The target is 4-aminobutyrate aminotransferase from Gammaproteobacteria.

Target sequence: MKDGLLAIAEKHPEIGDVRGLGAMIAIELFEDGDHNKPDAKLTAEIVARARDKGLILLSCGPYYNVLRILVPLTIEDAQIRQGLEIISQCFDEAKQ

Starting antibody Fv, numbered sequentially along each chain: VH: QVQLVQSGAEVKKPGSSVKVSCKASGYTFTNYVISWVRQAPGQGLEWIGGIAPKFDVVNYNAKFQGRVTITVDKSTTTAYMELSSLRSEDTAVYFCARDVYPHSDDQEDVWGQGTTVTVSS VL: DIQMTQSPSSLSASVGDRVTITCKASQSVFDWLAWYQQKPGKAPKFLIYAASRRVSGVPDRFSGSGSGTDFTLTISSLQPEDFATYFCQQEFDTPSTFGQGTKLEIK

The two are predicted to dock like this:
């Protein structure tokens, strides 16, 4: 999951940091990749778009600009690929 | 210099409401989250909620949701916290604070001076 | 809610001592952890953010370390003005939560 999110981040400068600790992954979102400009609006939009596609994400962080992803330890490779595709689509659509 | 100046102490009856103001100066108001924290006498700190003024994103501690409203007025660079249906256990000092941004190198210690709210019959 | 547990709840020490206060989160907060100092009748004073970064103007005798669930505040050589109550705070998940505090007293 984390490697796939890092690949998505290469295409989306708004993704400024990807962190993992066990089954939890946190993604920080920034305006135009500027770490001084946390983007709570984009974060909320990604959460809403992902929910509409059947993927539950949570926003967190003191500036509300962090996506939290909890990855089940039993997750299958196909589910990981589906989740990554949904996330990529959400970021692509948010740019439009 | 960065400052948060809060409105004065309030004495309220149970069932009423209080609205505390927090006037910010010395920085770009919309770049920082303002949080509200309270401390009852002899107690620890309790987060009430926070607002990101740039996007009007507000979050509440669910313990207070339904009784608390956090707003900002960008033209006066002032944040507000209104707590309704007051109870005696709401007696506390209420602080506003500018939240630290984890990636900033230039952070100042920015808390309001506190507003004492006393709820008594 | 993420529970923050500080240890010890109180501590007696002398000027010049090295002091260590720990904070444990009930689940990972990565490095979204802050440390505060509070004296009676005053607003909290911000010391450390992002687990290990000192706020501007905070003396370098204060240091923070840790990530995930286990965090430490260290005062390397205690000064008279350092006697206060110390709190940790996680800012990863809503609601943001504070530890119960560690009261540092003069011995």
């Amino acid at each position: 999951m984390k490697d796939g999110l890092l690949a998505i981040a290469e295409k989306h400068p708004e993704i400024g940091d990807v962190r993992g600790l066990g089954a939890m992954i946190a993604i920080e979102l920034f305006e135009d990749g500027d770490h001084n400009k946390p983007d709570a609006k984009l974060t909320a939009e990604i959460v809403a778009r992902a929910r509409d596609k059947g993927l539950i994400l949570l926003s967190c962080g003191p500036y509300y600009n962090v996506l939290r992803i909890l990855v089940p330890l039993t997750i299958e490779d196909a589910q990981i690929r589906q989740g990554l595709e949904i996330i990529s689509q959400c970021f692509d659509e948010a740019k439009q | 210099q960065v400052q948060l100046v809060q409105s004065g102490a309030e004495v309220k009856k149970p069932g009423s409401s209080v609205k505390v103001s927090c006037k910010a100066s010395g920085y770009t108001f919309t770049n920082y989250v303002i949080s509200w924290v309270r401390q009852a006498p002899g107690q620890g700190l309790e987060w009430i909620g926070g607002i990101a003024p740039k996007f009007d994103v507000v979050n509440y501690n669910a313990k207070f949701q339904g009784r608390v409203t956090i707003t900002v007025d960008k033209s006066t660079t002032t944040a507000y916290m209104e707590l309704s249906s007051l109870r005696s256990e709401d007696t506390a000092v209420y602080f506003c604070a500018r939240d630290v941004y984890p990636h900033s190198d230039d952070q100042e210690d920015v808390w309001g001076q506190g507003t004492t709210v006393t709820v008594s019959s | 809610d993420i529970q923050m547990t500080q240890s010890p709840s109180s501590l007696s020490a002398s000027v010049g001592d090295r002091v260590t206060i720990t904070c444990k989160a009930s689940q990972s907060v990565f490095d979204w952890l802050a440390w505060y100092q509070q004296k009676p009748g005053k607003a909290p004073k911000f010391l450390i953010y992002a687990a290990s970064r000192r706020v501007s103007g905070v003396p370098d005798r204060f240091s923070g370390s840790g990530s995930g669930t286990d965090f430490t505040l260290t005062i390397s050589s205690l000064q008279p003005e350092d006697f206060a109550t110390y709190f940790c705070q996680q800012e990863f998940d809503t609601p943001s939560t504070f530890g119960q505090g560690t009261k540092l007293e003069i011995k």

All structures and binding changes here are computed, and none has been checked by measurement.

Heavy-chain H103K + light-chain D31N underperforms the starting design in silico. In the start, H103 hydrogen-bonds to target E28 and rests against target F30, while D31 forms a salt bridge with target R19. The variant cannot be placed reliably on the target. Asparagine lacks the charge for that bridge, which is a plausible cost, but either mutation could be responsible.

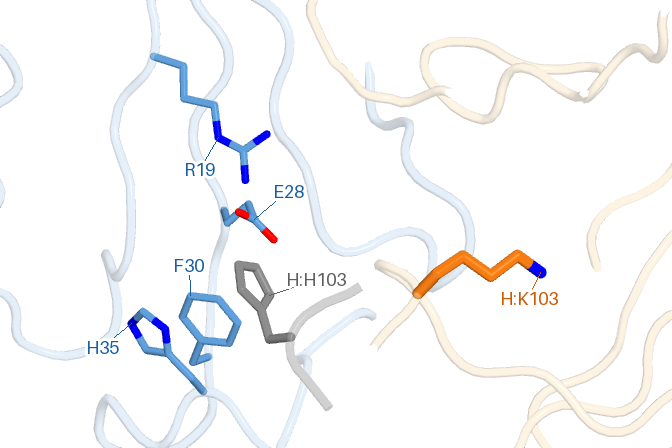
Heavy-chain H103K overlaid on the earlier pose, with the old side chain gray, the new one orange, and target R19, E28, F30 and H35 blue. The close-ups each come from a single predicted structure, whose polar contacts are dashed; the description keeps to bonds found in a majority of the models.

Heavy-chain A52S + N59V comes out behind in the prediction. Both original CDR-H2 residues lie against target Y64. A new hydroxyl or a branched side chain might disturb the fit around that ring, though the variant's binding mode is too uncertain to tell.

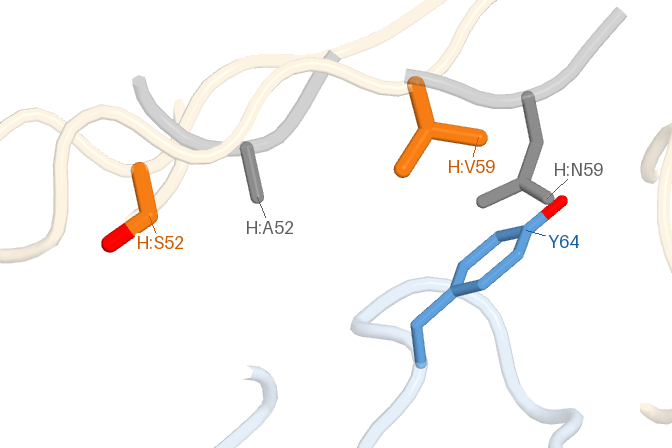
Heavy-chain A52S + N59V beside target Y64.

Heavy-chain V57T is predicted to be harmful. This CDR-H2 valine contacts target A40 and Y64. There is no dependable model of the new contacts, but threonine has nearly the same shape, so the likely problem is a hydroxyl where a nonpolar group fits better.

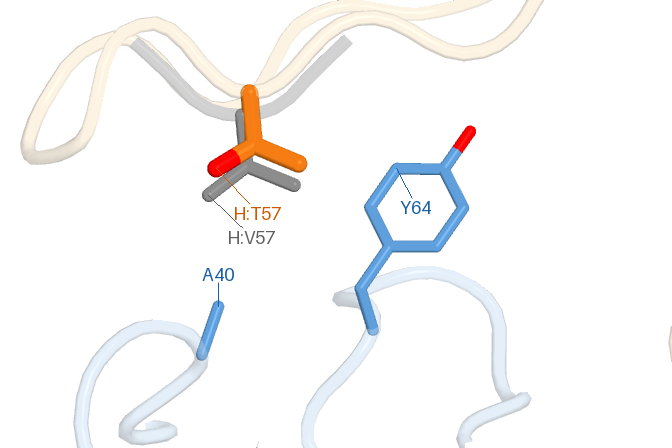
Heavy-chain V57T with target A40 and Y64.

Heavy-chain P102V + H103Y underperforms in silico, leaving the start as the running best. In CDR-H3, P102 sits against target P62, and H103 reaches target E28 and F30. Losing proline's rigidity or enlarging the histidine ring could upset the loop, but without a trustworthy pose both are guesses.

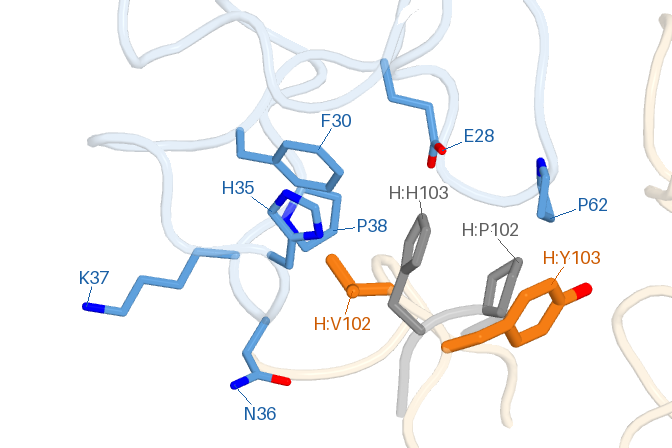
Heavy-chain P102V + H103Y overlaid on the earlier pose, near target E28, F30, H35 and P62.

Heavy-chain Y101L comes out ahead in the prediction and becomes the running best. The tyrosine hydrogen-bonds to the backbone of target H35 and touches target N36, P38 and Y63. Leucine keeps only P38 and Y63, but heavy-chain P102 now meets target Y63, and heavy-chain S104 gains a hydrogen bond to target N36. The smaller side chain may let CDR-H3 settle better as a whole.

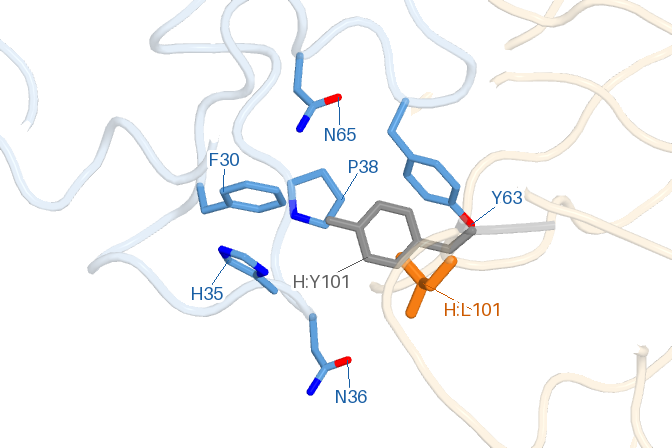
Heavy-chain Y101L among target H35, N36, P38 and Y63.

Heavy-chain D99V + V100P outperforms the running best in silico, and both mutations are carried forward. The contacts do not explain why: position 99 keeps its packing and backbone hydrogen bond with target Y63, while position 100 still only grazes that residue. Removing a charge beside the ring or stiffening the loop might help.

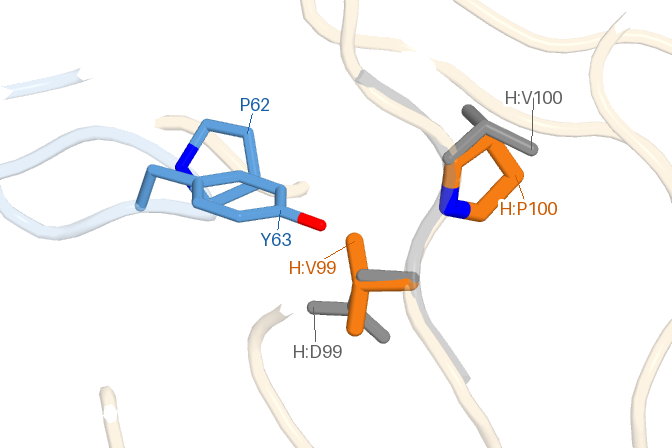
Heavy-chain D99V + V100P next to target P62 and Y63.

Heavy-chain A52Y + S104K is predicted to be helpful and joins the running best. Where A52 by now hardly reaches target Y64, tyrosine spans target P38, A40, Y63 and Y64 and hydrogen-bonds to the P38 backbone. K104 trades serine's hydrogen bond to target N36 for simple packing. Filling the space at 52 is an appealing explanation, although this variant does not separate the two mutations.

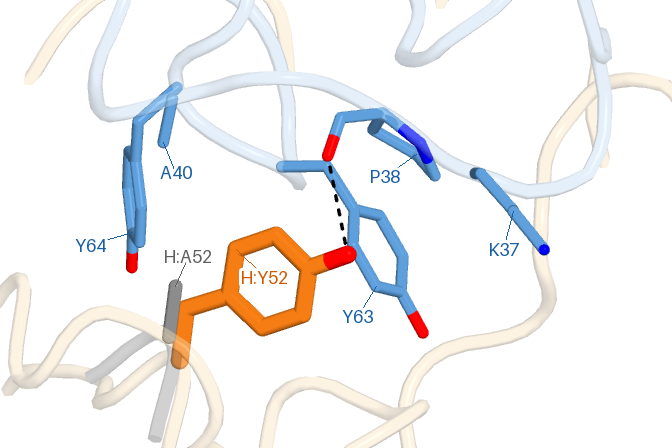
Heavy-chain A52Y with target P38, A40, Y63 and Y64.

With heavy-chain Y52R, the design falls behind in the prediction. Arginine keeps the hydrogen bond to the target P38 backbone and still touches target Y63, but loses the packing against P38, A40 and Y64. This suggests that the hydrogen bond cannot make up for the missing ring.

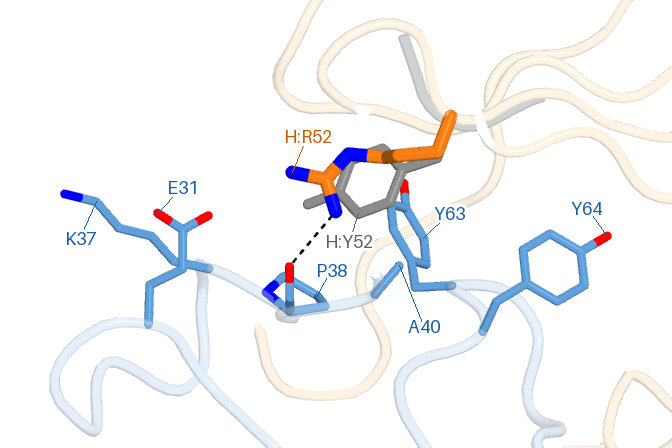
Heavy-chain Y52R near target E31, P38, A40, Y63 and Y64.

Heavy-chain Y52F is predicted to be harmless, with no real gain, so tyrosine stays. Phenylalanine cannot make the hydrogen bond but still covers target P38, A40 and Y63. Read alongside the arginine variant, this points to aromatic packing as the useful feature and the hydroxyl as dispensable.

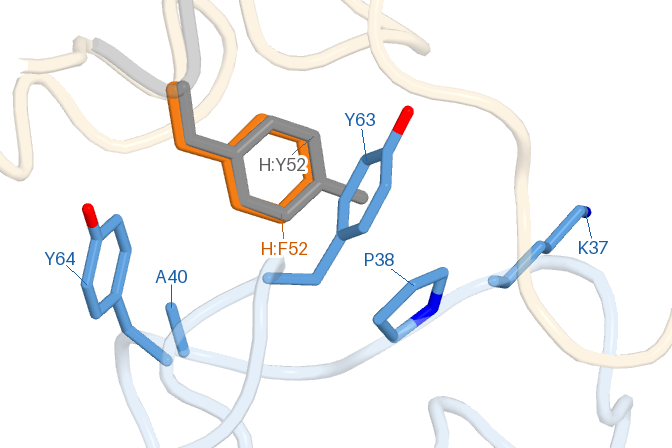
Heavy-chain Y52F beside target P38, A40, Y63 and Y64.

Heavy-chain V57E + P102T underperforms by a wide margin in silico. In the running best, V57 lies against target A40 and Y64, and P102 against target Y63. No reliable arrangement emerges for the variant. A charge at 57 plausibly suits that patch poorly, as threonine's hydroxyl seems to, and losing the proline may add to the damage.

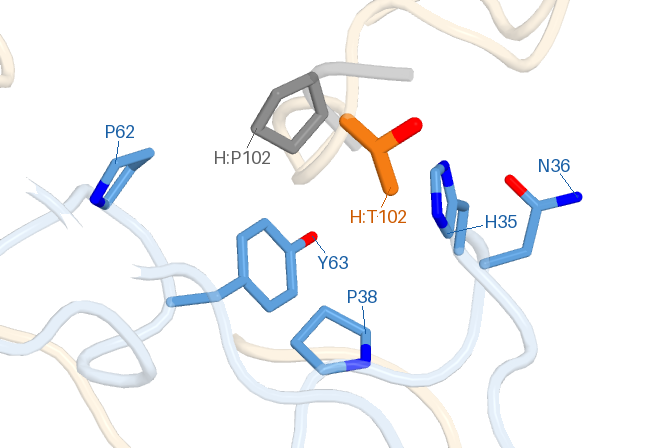
Heavy-chain P102T overlaid on the earlier pose, with target N36, P38, P62 and Y63.

Heavy-chain V57L + K104R comes out about level in the prediction and is not kept. Leucine holds on to target Y64 but not A40, arginine only brushes target N36, and heavy-chain Y52 loses its packing against target P38. These losses seem affordable, perhaps because position 57 remains hydrophobic.

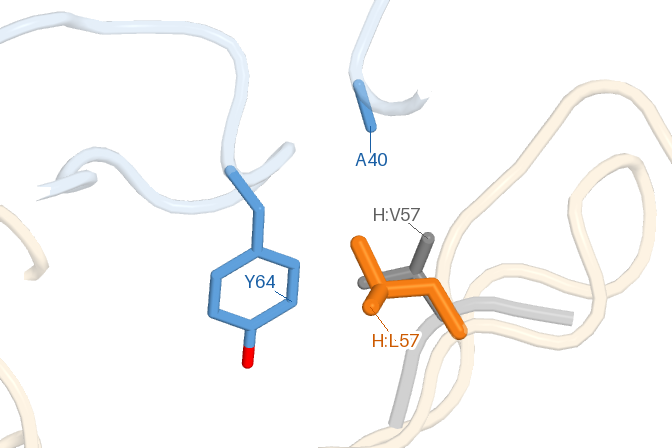
Heavy-chain V57L with target A40 and Y64.

Light-chain F30L + E91Y is predicted to be harmful. F30 in CDR-L1 covers target R19, G20, L21, M24 and A26, whereas leucine only skims part of that surface. Light-chain W32 also loses target A26. Position 91 in CDR-L3 touches target P62 either way, so the lost ring at 30 is the more visible suspect, though E91Y may contribute.

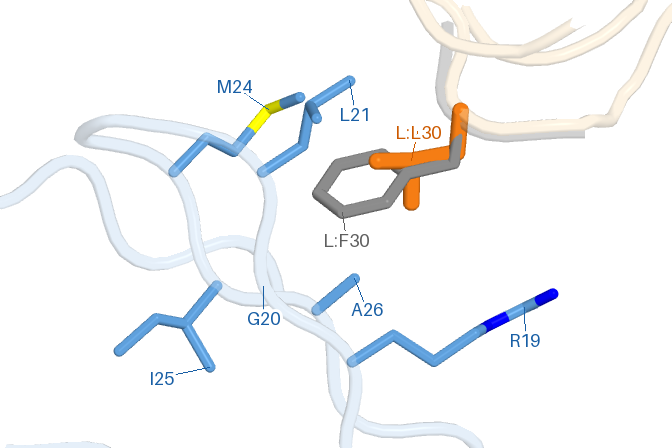
Light-chain F30L near target R19, G20, L21, M24 and A26.

Heavy-chain N59D + light-chain D93Y makes little difference in silico, and the running best stands. Position 59 still contacts target Y64. Y93 exchanges a salt bridge with target R68 for packing against target M24 and R68, while contact with target A26 passes from light-chain W32 to F92. The new packing may offset the lost charge pair.

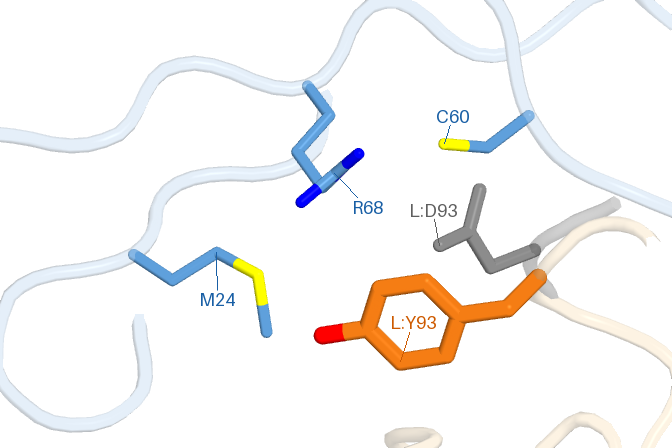
Light-chain D93Y with target M24, C60 and R68.

For light-chain Q27D + D93E, the prediction is essentially unchanged, and neither mutation is adopted. Glutamate preserves the salt bridge with target R68 despite its extra length. Position 27 stays on the fringe, grazing target R68 before and M24 after, which probably gives it little influence.

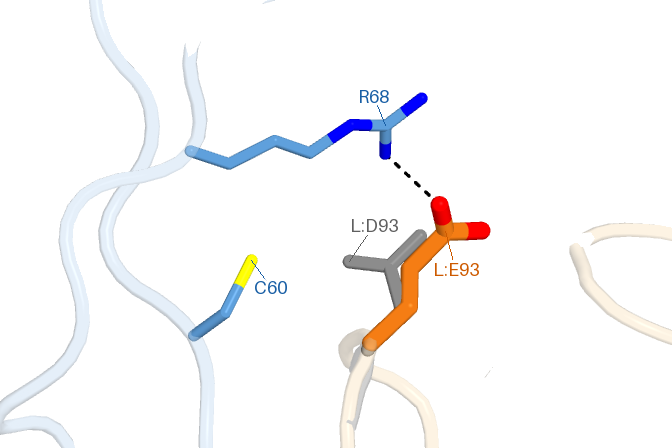
Light-chain D93E beside target C60 and R68.

Heavy-chain I51T + light-chain S28D roughly ties the running best in silico and is set aside. Position 51 scarcely reaches target Y64 with either side chain. D28 makes fuller contact with target M24, but light-chain F30 loses target L21, so the small changes may cancel.

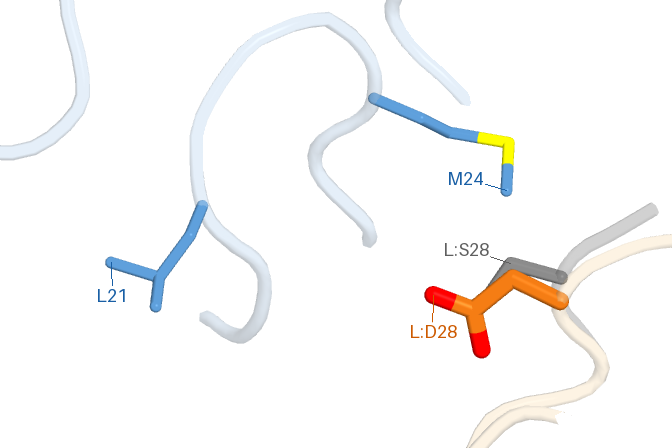
Light-chain S28D next to target L21 and M24.

Heavy-chain L101F + light-chain F30Y comes out behind in the prediction. F101 keeps leucine's contacts with target P38 and Y63, while Y30 gains a hydrogen bond to the target M24 backbone and loses target L21. Heavy-chain K104 also loses target N36, and light-chain W32 loses target A26. A ring at 101 may be too bulky, which would fit the Y101L result, but F30Y could share the blame.

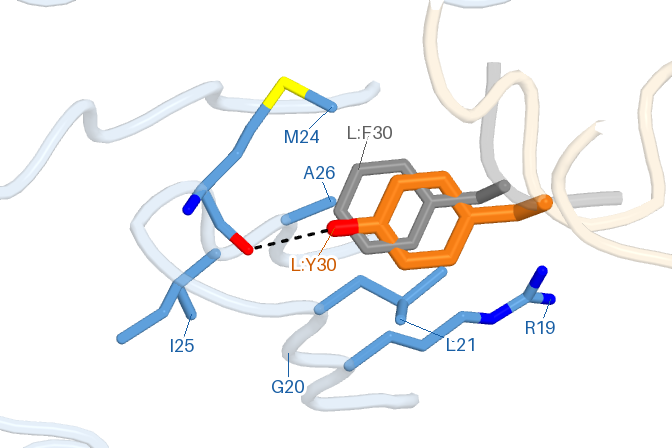
Light-chain F30Y among target R19, G20, L21, M24 and A26.

Heavy-chain Y52F + H103R is predicted to be harmless but does not displace the running best. F52 retains the ring's packing without the hydrogen bond. R103 stays against target F30 and H35 and forms a salt bridge with target E28, but also approaches the positive target R19. Since Y52F alone is neutral, arginine appears tolerated, possibly because attraction and repulsion balance.

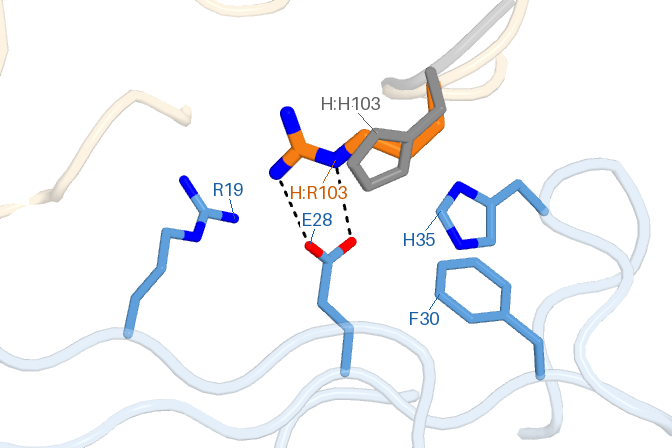
Heavy-chain H103R with target R19, E28, F30 and H35.

The best design overall carries heavy-chain A52Y + D99V + V100P + Y101L + S104K and an unchanged light chain. It comes out far ahead of the start in the prediction, with moderate confidence in the modelled interface.

Final sequence: VH: QVQLVQSGAEVKKPGSSVKVSCKASGYTFTNYVISWVRQAPGQGLEWIGGIYPKFDVVNYNAKFQGRVTITVDKSTTTAYMELSSLRSEDTAVYFCARVPLPHKDDQEDVWGQGTTVTVSS VL: DIQMTQSPSSLSASVGDRVTITCKASQSVFDWLAWYQQKPGKAPKFLIYAASRRVSGVPDRFSGSGSGTDFTLTISSLQPEDFATYFCQQEFDTPSTFGQGTKLEIK

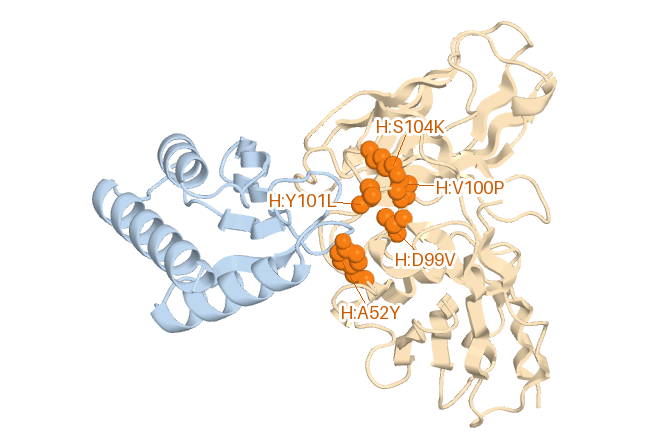
The whole final complex, with the target pale blue, the binder pale orange, and side chains that differ from the start as orange spheres.

The predictions favor a heavy chain that packs closely around target P38, A40, Y63 and Y64. That means tyrosine or phenylalanine at 52, a nonpolar residue at 57, and leucine rather than tyrosine at 101. V99 and P100 are supported only as a pair, and K104 only together with Y52. Heavy-chain V33, K54 and F55 and light-chain W32 and F92 also carry the modelled interface, but no variant tests them.

Elsewhere, the predictions favor histidine or arginine at heavy-chain 103 facing target E28, and phenylalanine at light-chain 30 over the target surface around M24. Light-chain 93 accepts either an acid or tyrosine beside target R68. The mutations most clearly disfavored are heavy-chain V57T and Y52R. Putting a charge at heavy-chain 57, or replacing heavy-chain P102 or light-chain F30 or D31, also looks risky, though that evidence comes only from paired mutations.